# Side-chain swaps in a minibinder against the curlin subunit CsgB

The target is CsgB, the minor subunit of curli fibres, here from Alphaproteobacteria. Its binding site is a face of β-strands, mixing hydrophobic and polar side chains, together with adjoining loops. The binder is an 82-residue helical minibinder.

Target sequence: MTMARHIRIAACAAALGLLTAGAAPATAEDLLVHGFESAASSAGSLMQPIQPAGAGAATGSTSSIIQLGTDNHATAALTGSGHLAVVQQSGTGNRAMQAIEGTGSTALLVQGGSNNTVAQVSRGNDNFQLVGVSGSNNDVGYVQVGDQLAGVLDVRDAENTSVFALQTPQSGRFLMPTGIRGLENKVVVVVPGRMYVLPKR

Starting binder sequence: DSKAEIIKMIGKAILKFLRRIIKDPEKYFKDNSDEELKEFFFIVLNYMKNLIEYTKDDPELYKLAKKAYDKIYEMYKEHFEN

Structure prediction before any mutation:
């Protein structure tokens, strides 16, 4: 546990070099950084420019970004067809990223408050995810890999809290962690077969 | 796509996934399926309330958001109150 303890106490969320996917978690910061890096990397690989439709290219996909307030930022990358991606932001300094590939998937996001960051990633077909975040200084990542998955992350009234969820068929086709509203200074990591709630330092 | 069409698509997407879950709850829930499904209904209804509030100054958009909310709520009542 000596290496795990170093990860807990460092500001390693900003500089963590841990790249081991699926390894047993060592600290809240390790889980957060690994989970968020995985969500951001998956979003980055899907954030290639949406190409103009050729014959048989992406069709029927819809993205809408609705922003109220100041310094809110959102991007959406839809690859494939039949997707619905909606970002609704209010408040100040909120950041959102949506990356969806496959067919027929839906990603809905509502952000309120200040300095909240969300990444939504979906790979596969006919998936659904809804993320709600409010409060201040929260980070949320939700990654779906599979088909016909559905889930909700309801991270309302949170403060300095990070939530990462990886959903696969092994997680179950429906993911809705309870007890993640009103958290303060917590790290929540949901992976197939496990859920961690740890203090955030 | 217009804002009105997006609101309709949101409602349809939510209803589609609710129907899918209700049709085969054993695919989606291990235990306490009624309790988990109720919570999901409440979360998506709350999302629609947020959308209704966002659209309150545009009567056409408000009507569409309210209609979607009402359809989801009727599905909830049909499933749990009968």
């Amino acid at each position: 546990m000596t290496m795990a303890r170093h990860i807990r106490i460092a500001a390693c969320a900003a500089a963590l070099g841990l790249l081991t996917a699926g390894a047993a978690p060592a600290t809240a910061e390790d889980l957060l950084v690994h989970g968020f890096e995985s969500a951001a990397s998956s979003a980055g690989s899907l954030m290639q420019p949406i190409q103009p439709a050729g014959a048989g290219a992406a069709t029927g996909s819809t993205s809408s970004i609705i922003q109220l307030g100041t310094d809110n930022h959102a991007t959406a990358a839809l690859t494939g067809s039949g997707h619905l991606a909606v970002v609704q932001q209010s408040g100040t300094g909120n950041r959102a990223m949506q990356a969806i590939e496959g067919t027929g998937s839906t990603a809905l996001l509502v952000q309120g408050g200040s300095n909240n960051t969300v990444a939504q990633v979906s790979r596969g077909n006919d998936n659904f995810q809804l993320v709600g975040v409010s409060g201040s200084n929260n980070d949320v990542g939700y990654v779906q890999v599979g088909d016909q998955l559905a889930g909700v992350l309801d991270v309302r009234d949170a403060e300095n809290t990070s939530v990462f969820a990886l959903q696969t068929p092994q997680s179950g086709r429906f993911l809705m962690p309870t007890g993640i509203r009103g958290l303060e200074n917590k790290v929540v990591v949901v992976v197939p077969g496990r859920m961690y709630v740890l203090p955030k330092r | 796509d217009s804002k009105a069409e997006i609101i309709k698509m949101i409602g349809k997407a939510i209803l589609k996934f609710l129907r899918r879950i209700i049709k085969d709850p054993e695919k989606y829930f291990k235990d306490n399926s009624d309790e988990e499904l109720k919570e999901f209904f409440f979360i998506v209804l709350n999302y629609m309330k947020n959308l209704i509030e966002y659209t309150k100054d545009d009567p056409e958009l408000y009507k569409l958001a309210k209609k979607a909310y009402d359809k989801i709520y009727e599905m909830y009542k049909e499933h749990f109150e009968n």

In the starting design, helix 1 runs from target residues T62 and S64, across L84, V86 and L108, to D126 and F128. The loop that follows meets the target's R173 and F174, and helix 2 returns over M176, V152 and L130 towards I66.

Each candidate carries one swap and is compared with the current lead, the best design up to that point. All structures and binding effects are computed rather than measured, and may be mistaken.

## R to L at position 20

Checked in silico, R to L at position 20 looks like a downgrade. The arginine, on helix 1, hydrogen-bonds to the backbone of target D126. Leucine cannot donate that bond and finds no stable partner, while binder I21 loses its contact with target F174. A long polar side chain seems to help anchor this end of the helix.

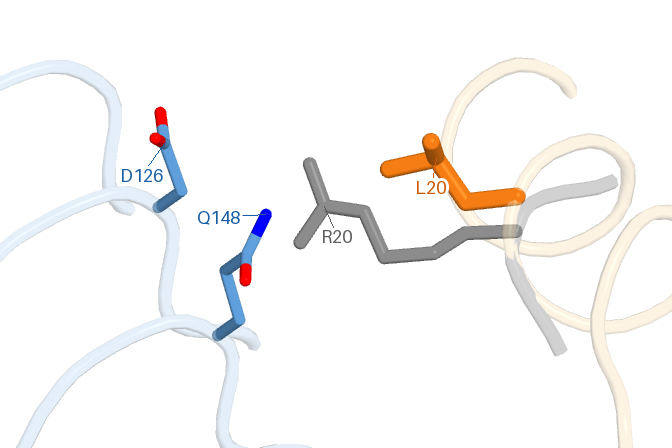
R to L at position 20 near target D126 and Q148, with the old side chain in gray, the new one in orange and target residues in blue. Throughout, dashed lines are the polar contacts of just the one model drawn; only those that persist from model to model count as bonds in the text.

## F to Q at position 29

With F to Q at position 29, predicted binding is essentially unaffected. The phenylalanine in the binder's loop rests against target F174, whereas glutamine makes no lasting contact. The loss may be tolerable because binder I21, Y28 and F40 also meet F174. The swap is not kept.

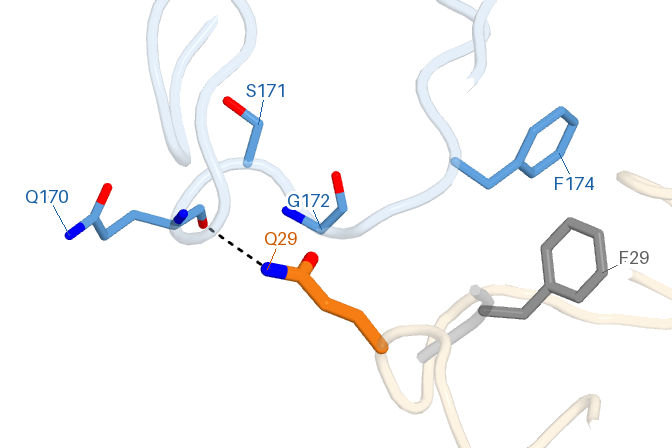
F to Q at position 29, with target Q170, S171, G172 and F174.

## Y to A at position 54

Y to A at position 54 may render the binder less potent than the current lead, according to the prediction. The tyrosine on helix 2 covers target I66 and L68, while alanine only grazes Q88. A methyl group is probably too short to reach this hydrophobic patch.

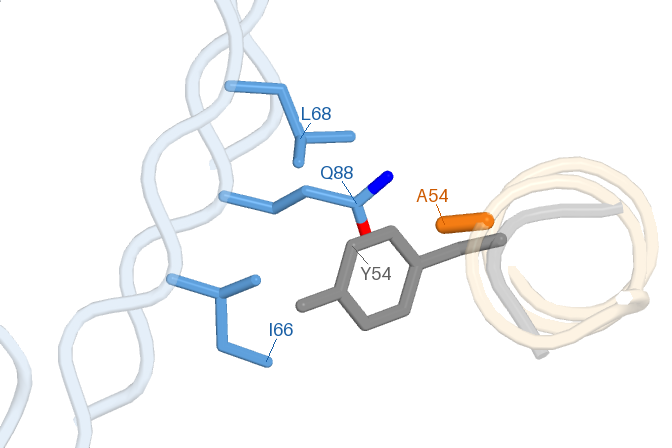
Y to A at position 54, with target I66, L68 and Q88.

## M to K at position 9

Given M to K at position 9, the binder is expected to bind better. Methionine on helix 1 lies against target T62 and L84. Lysine keeps both contacts and adds a hydrogen bond to T62, which binder I6 now also touches. Its hydrocarbon stem and polar tip plausibly suit a spot where a leucine adjoins a threonine. This candidate becomes the current lead.

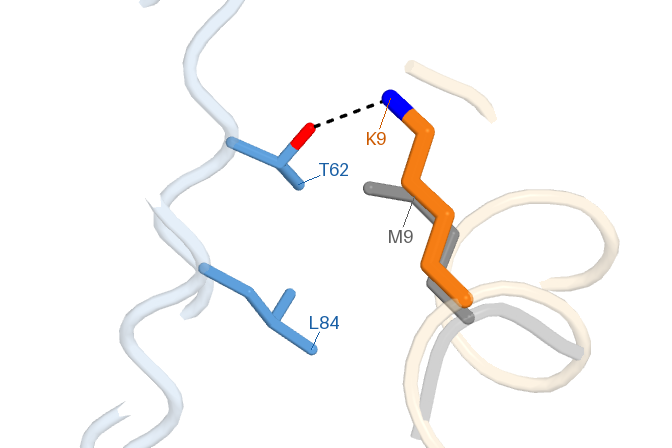
M to K at position 9, with target T62 and L84.

## K to H at position 9

K to H at position 9 leaves the modelled hold on the target far looser. Histidine still hydrogen-bonds to target T62 and touches L84, but it no longer packs against T62. Binder D1 loses the hydrogen bond and packing it has with T62 in the current lead, and binder Y28 loses a hydrogen bond to the backbone of target Q148. A bond from position 9 is apparently not enough, and lysine's reach and flexibility may matter too.

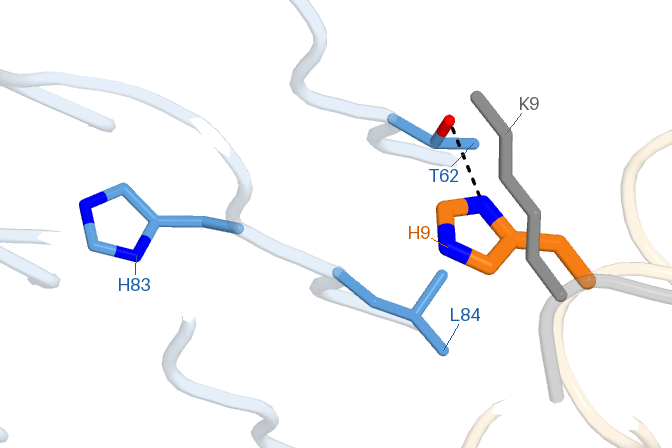
K to H at position 9, with target T62, H83 and L84.

## I to V at position 6

For I to V at position 6, the computed verdict on binding is neutral. The shorter side chain on helix 1 keeps target S64 but gives up T62. The salt bridge from binder K16 to target D126 also disappears, as does the bond from binder Y28 to target Q148. These contacts seem dispensable here, and the current lead stands.

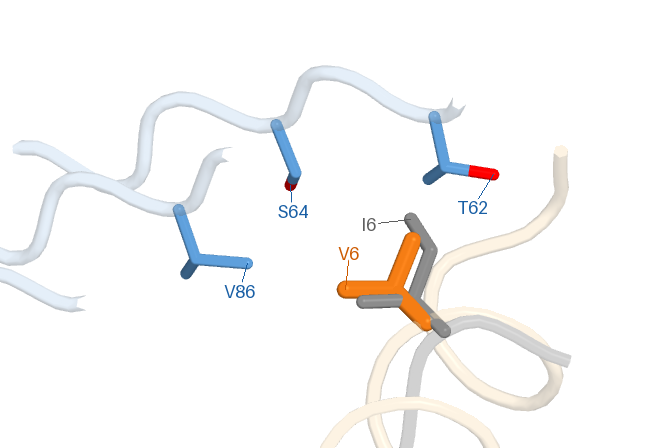
I to V at position 6, with target T62, S64 and V86.

## E to I at position 39

In silico, E to I at position 39 looks like a step down. Both side chains pack from helix 2 against target M176, so the added hydrophobicity brings no new partner, and binder Y28 loses its bond to target Q148. Glutamate's charge may complement the nearby target R181, although no salt bridge is seen.

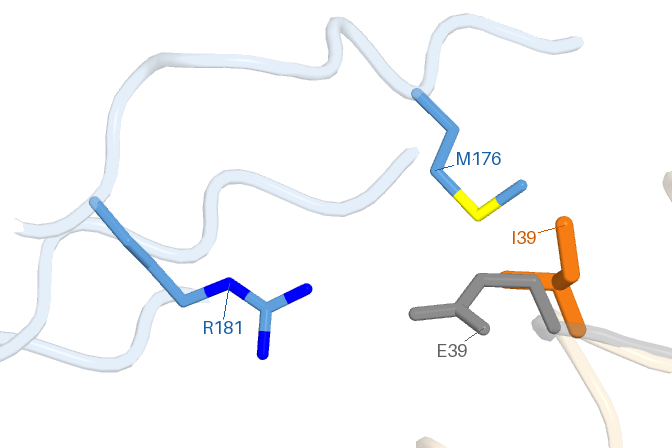
E to I at position 39, with target M176 and R181.

## K to Y at position 16

As for K to Y at position 16, predicted binding is about the same. The lysine on helix 1 forms a salt bridge with target D126, while tyrosine hydrogen-bonds to that aspartate and rests against it. One interaction appears to compensate for the other, and the current lead keeps its lysine.

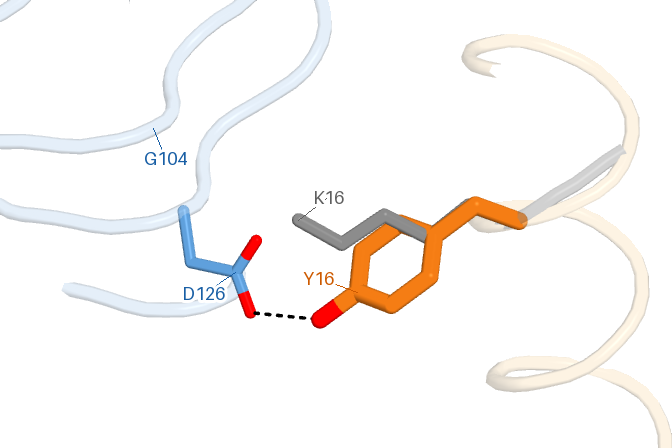
K to Y at position 16, with target G104 and D126.

## Y to L at position 28

Y to L at position 28 is predicted to render the binder far less potent. Like the tyrosine in this loop, leucine touches target R173 and F174, but it cannot hydrogen-bond to the Q148 backbone. A new contact between binder F40 and target M176 does not make up the difference. The cause could be the missing hydroxyl or the missing ring, which this candidate alone cannot distinguish.

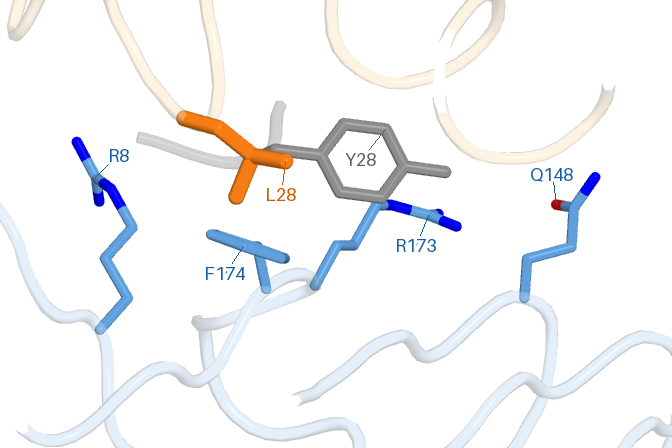
Y to L at position 28, with target Q148, R173 and F174.

## E to M at position 39

If the binder is given E to M at position 39, it is expected to bind worse. Methionine meets target M176 just as glutamate does, so the contacts do not explain the decline. Since both a branched and a flexible hydrophobic residue fall short, glutamate's charge or polarity is probably useful.

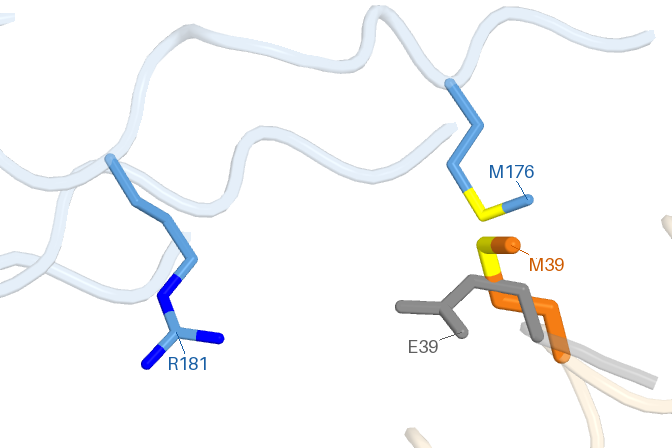
E to M at position 39, with target M176 and R181.

## D to T at position 1

D to T at position 1 leaves the computed hold much as it was. At the binder's N-terminus, threonine stays against target T62 but lacks aspartate's hydrogen bond to it, and binder Y28 loses its bond to target Q148. Neither bond appears decisive. The swap is not carried forward.

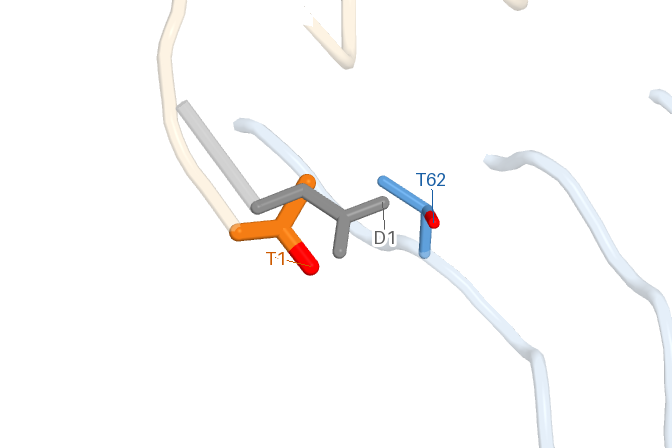
D to T at position 1, with target T62.

## K to T at position 9

The predicted effect of K to T at position 9 on binding is unfavorable. Threonine retains target L84 but loses both the bond and the packing with T62, from which binder D1 also detaches. Of the residues tried here, only lysine both packs against T62 and hydrogen-bonds to it, which may explain its advantage.

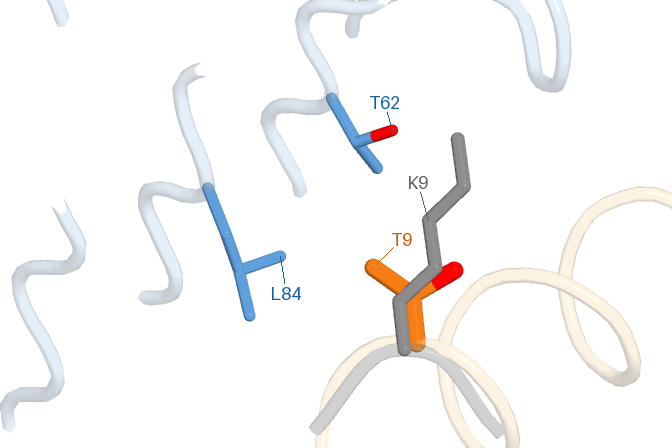
K to T at position 9, with target T62 and L84.

## Y to W at position 28

Examined computationally, Y to W at position 28 looks like a downgrade. Tryptophan lies against target Q148, A150 and R173, giving up F174 and the backbone hydrogen bond. Binder I6, A13 and R20 also lose their packing with target T62, T106 and Q148, respectively. The larger ring may disturb the seating of helix 1.

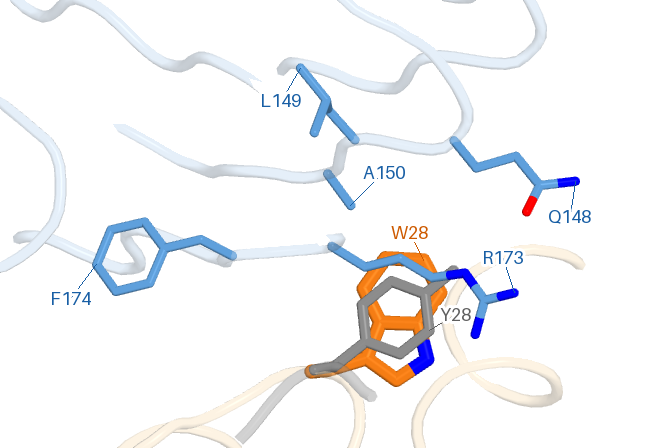
Y to W at position 28, with target Q148, A150, R173 and F174.

## Y to F at position 28

In the case of Y to F at position 28, modelled binding is about unchanged. Phenylalanine keeps target R173 and F174 and loses only the bond to Q148. Read alongside leucine and tryptophan, this suggests that a flat ring of this size matters more than the hydroxyl. The current lead retains tyrosine.

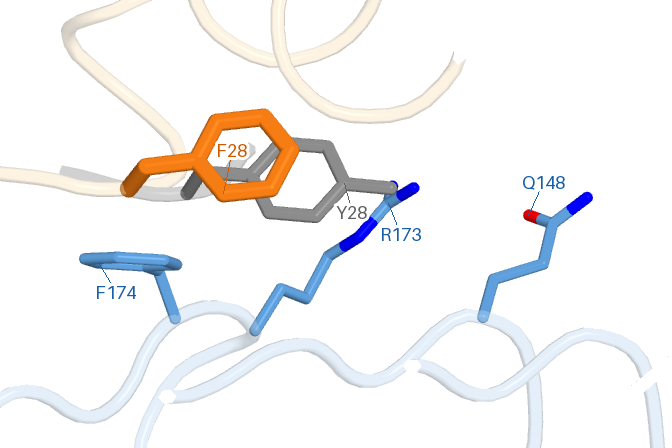
Y to F at position 28, with target Q148, R173 and F174.

## F to A at position 17

F to A at position 17 is predicted to make the binder far more potent. The phenylalanine on helix 1 presses against target D126, N127 and F128, whereas alanine touches only F128. No new contact explains the gain. Possibly the bulky ring crowds the polar D126 and N127, and its removal lets the helix settle. This candidate becomes the current lead, with K9 retained.

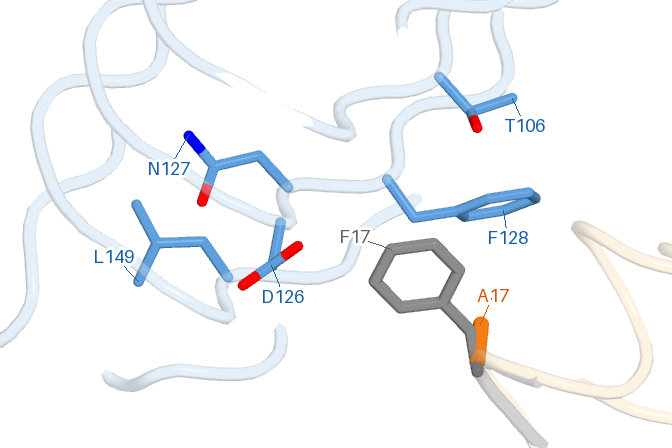
F to A at position 17, with target T106, D126, N127 and F128.

## I to V at position 6, alongside A17

Given I to V at position 6, the current lead is expected to bind much as before. Valine again keeps target S64 and loses T62, but this time the binder shifts on the target. Binder K27 gains a hydrogen bond to target Q148 and comes against target R173, bringing like charges together. These gains and costs may cancel, and isoleucine stays.

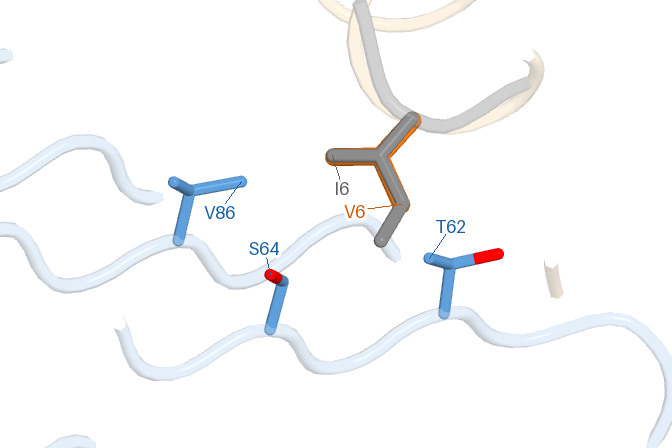
I to V at position 6, with target T62, S64 and V86.

## R to E at position 20

R to E at position 20 leaves the predicted hold far looser. Arginine bonds to the backbone of target D126 and leans on Q148, while glutamate sustains no contact, and binder Y28 also loses its bond to Q148. Glutamate cannot donate a hydrogen bond to a backbone carbonyl and may be repelled by D126. As with leucine, the result points to a need for arginine's long, hydrogen-bond-donating side chain.

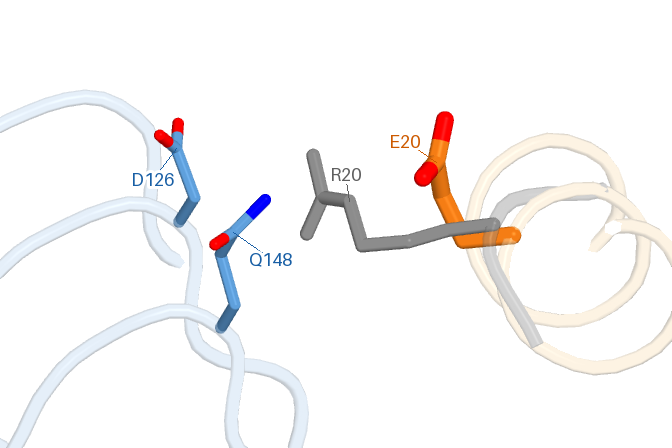
R to E at position 20, with target D126 and Q148.

## The resulting design and the target's preferences

The best design overall combines M to K at position 9 with F to A at position 17. It is predicted to bind far better than the starting design, and its interface is modelled with confidence.

Final binder sequence: DSKAEIIKKIGKAILKALRRIIKDPEKYFKDNSDEELKEFFFIVLNYMKNLIEYTKDDPELYKLAKKAYDKIYEMYKEHFEN

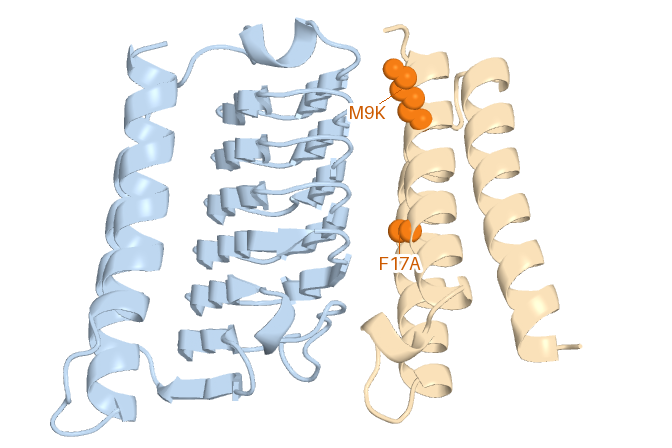
The final complex, with the target in pale blue, the binder in pale orange and the side chains that differ from the start as orange spheres.

In the modelled interface, binder I10, I14, F40, I43 and Y47 cover the hydrophobic strand surface formed by target V86, L108, V110, F128, L130 and V152. These binder positions are never varied, so their importance is inferred from contacts alone.

Around that core, the predictions favor lysine at binder position 9, spanning target T62 and L84, and a small alanine at 17, against target F128. They favor arginine at 20 for the backbone of target D126, and tyrosine or phenylalanine at 28 for target R173 and F174. Glutamate is preferred at 39, and tyrosine at 54, where it reaches target I66. Binder positions 1, 6, 16 and 29 tolerate the swaps tried without benefiting from them.

The predictions argue against histidine or threonine at 9, a bulky phenylalanine at 17, leucine or glutamate at 20, leucine or tryptophan at 28, hydrophobic replacements at 39, and truncation to alanine at 54. Overall, they favor side chains matched to the local size and polarity of the site over ones that simply touch more of it.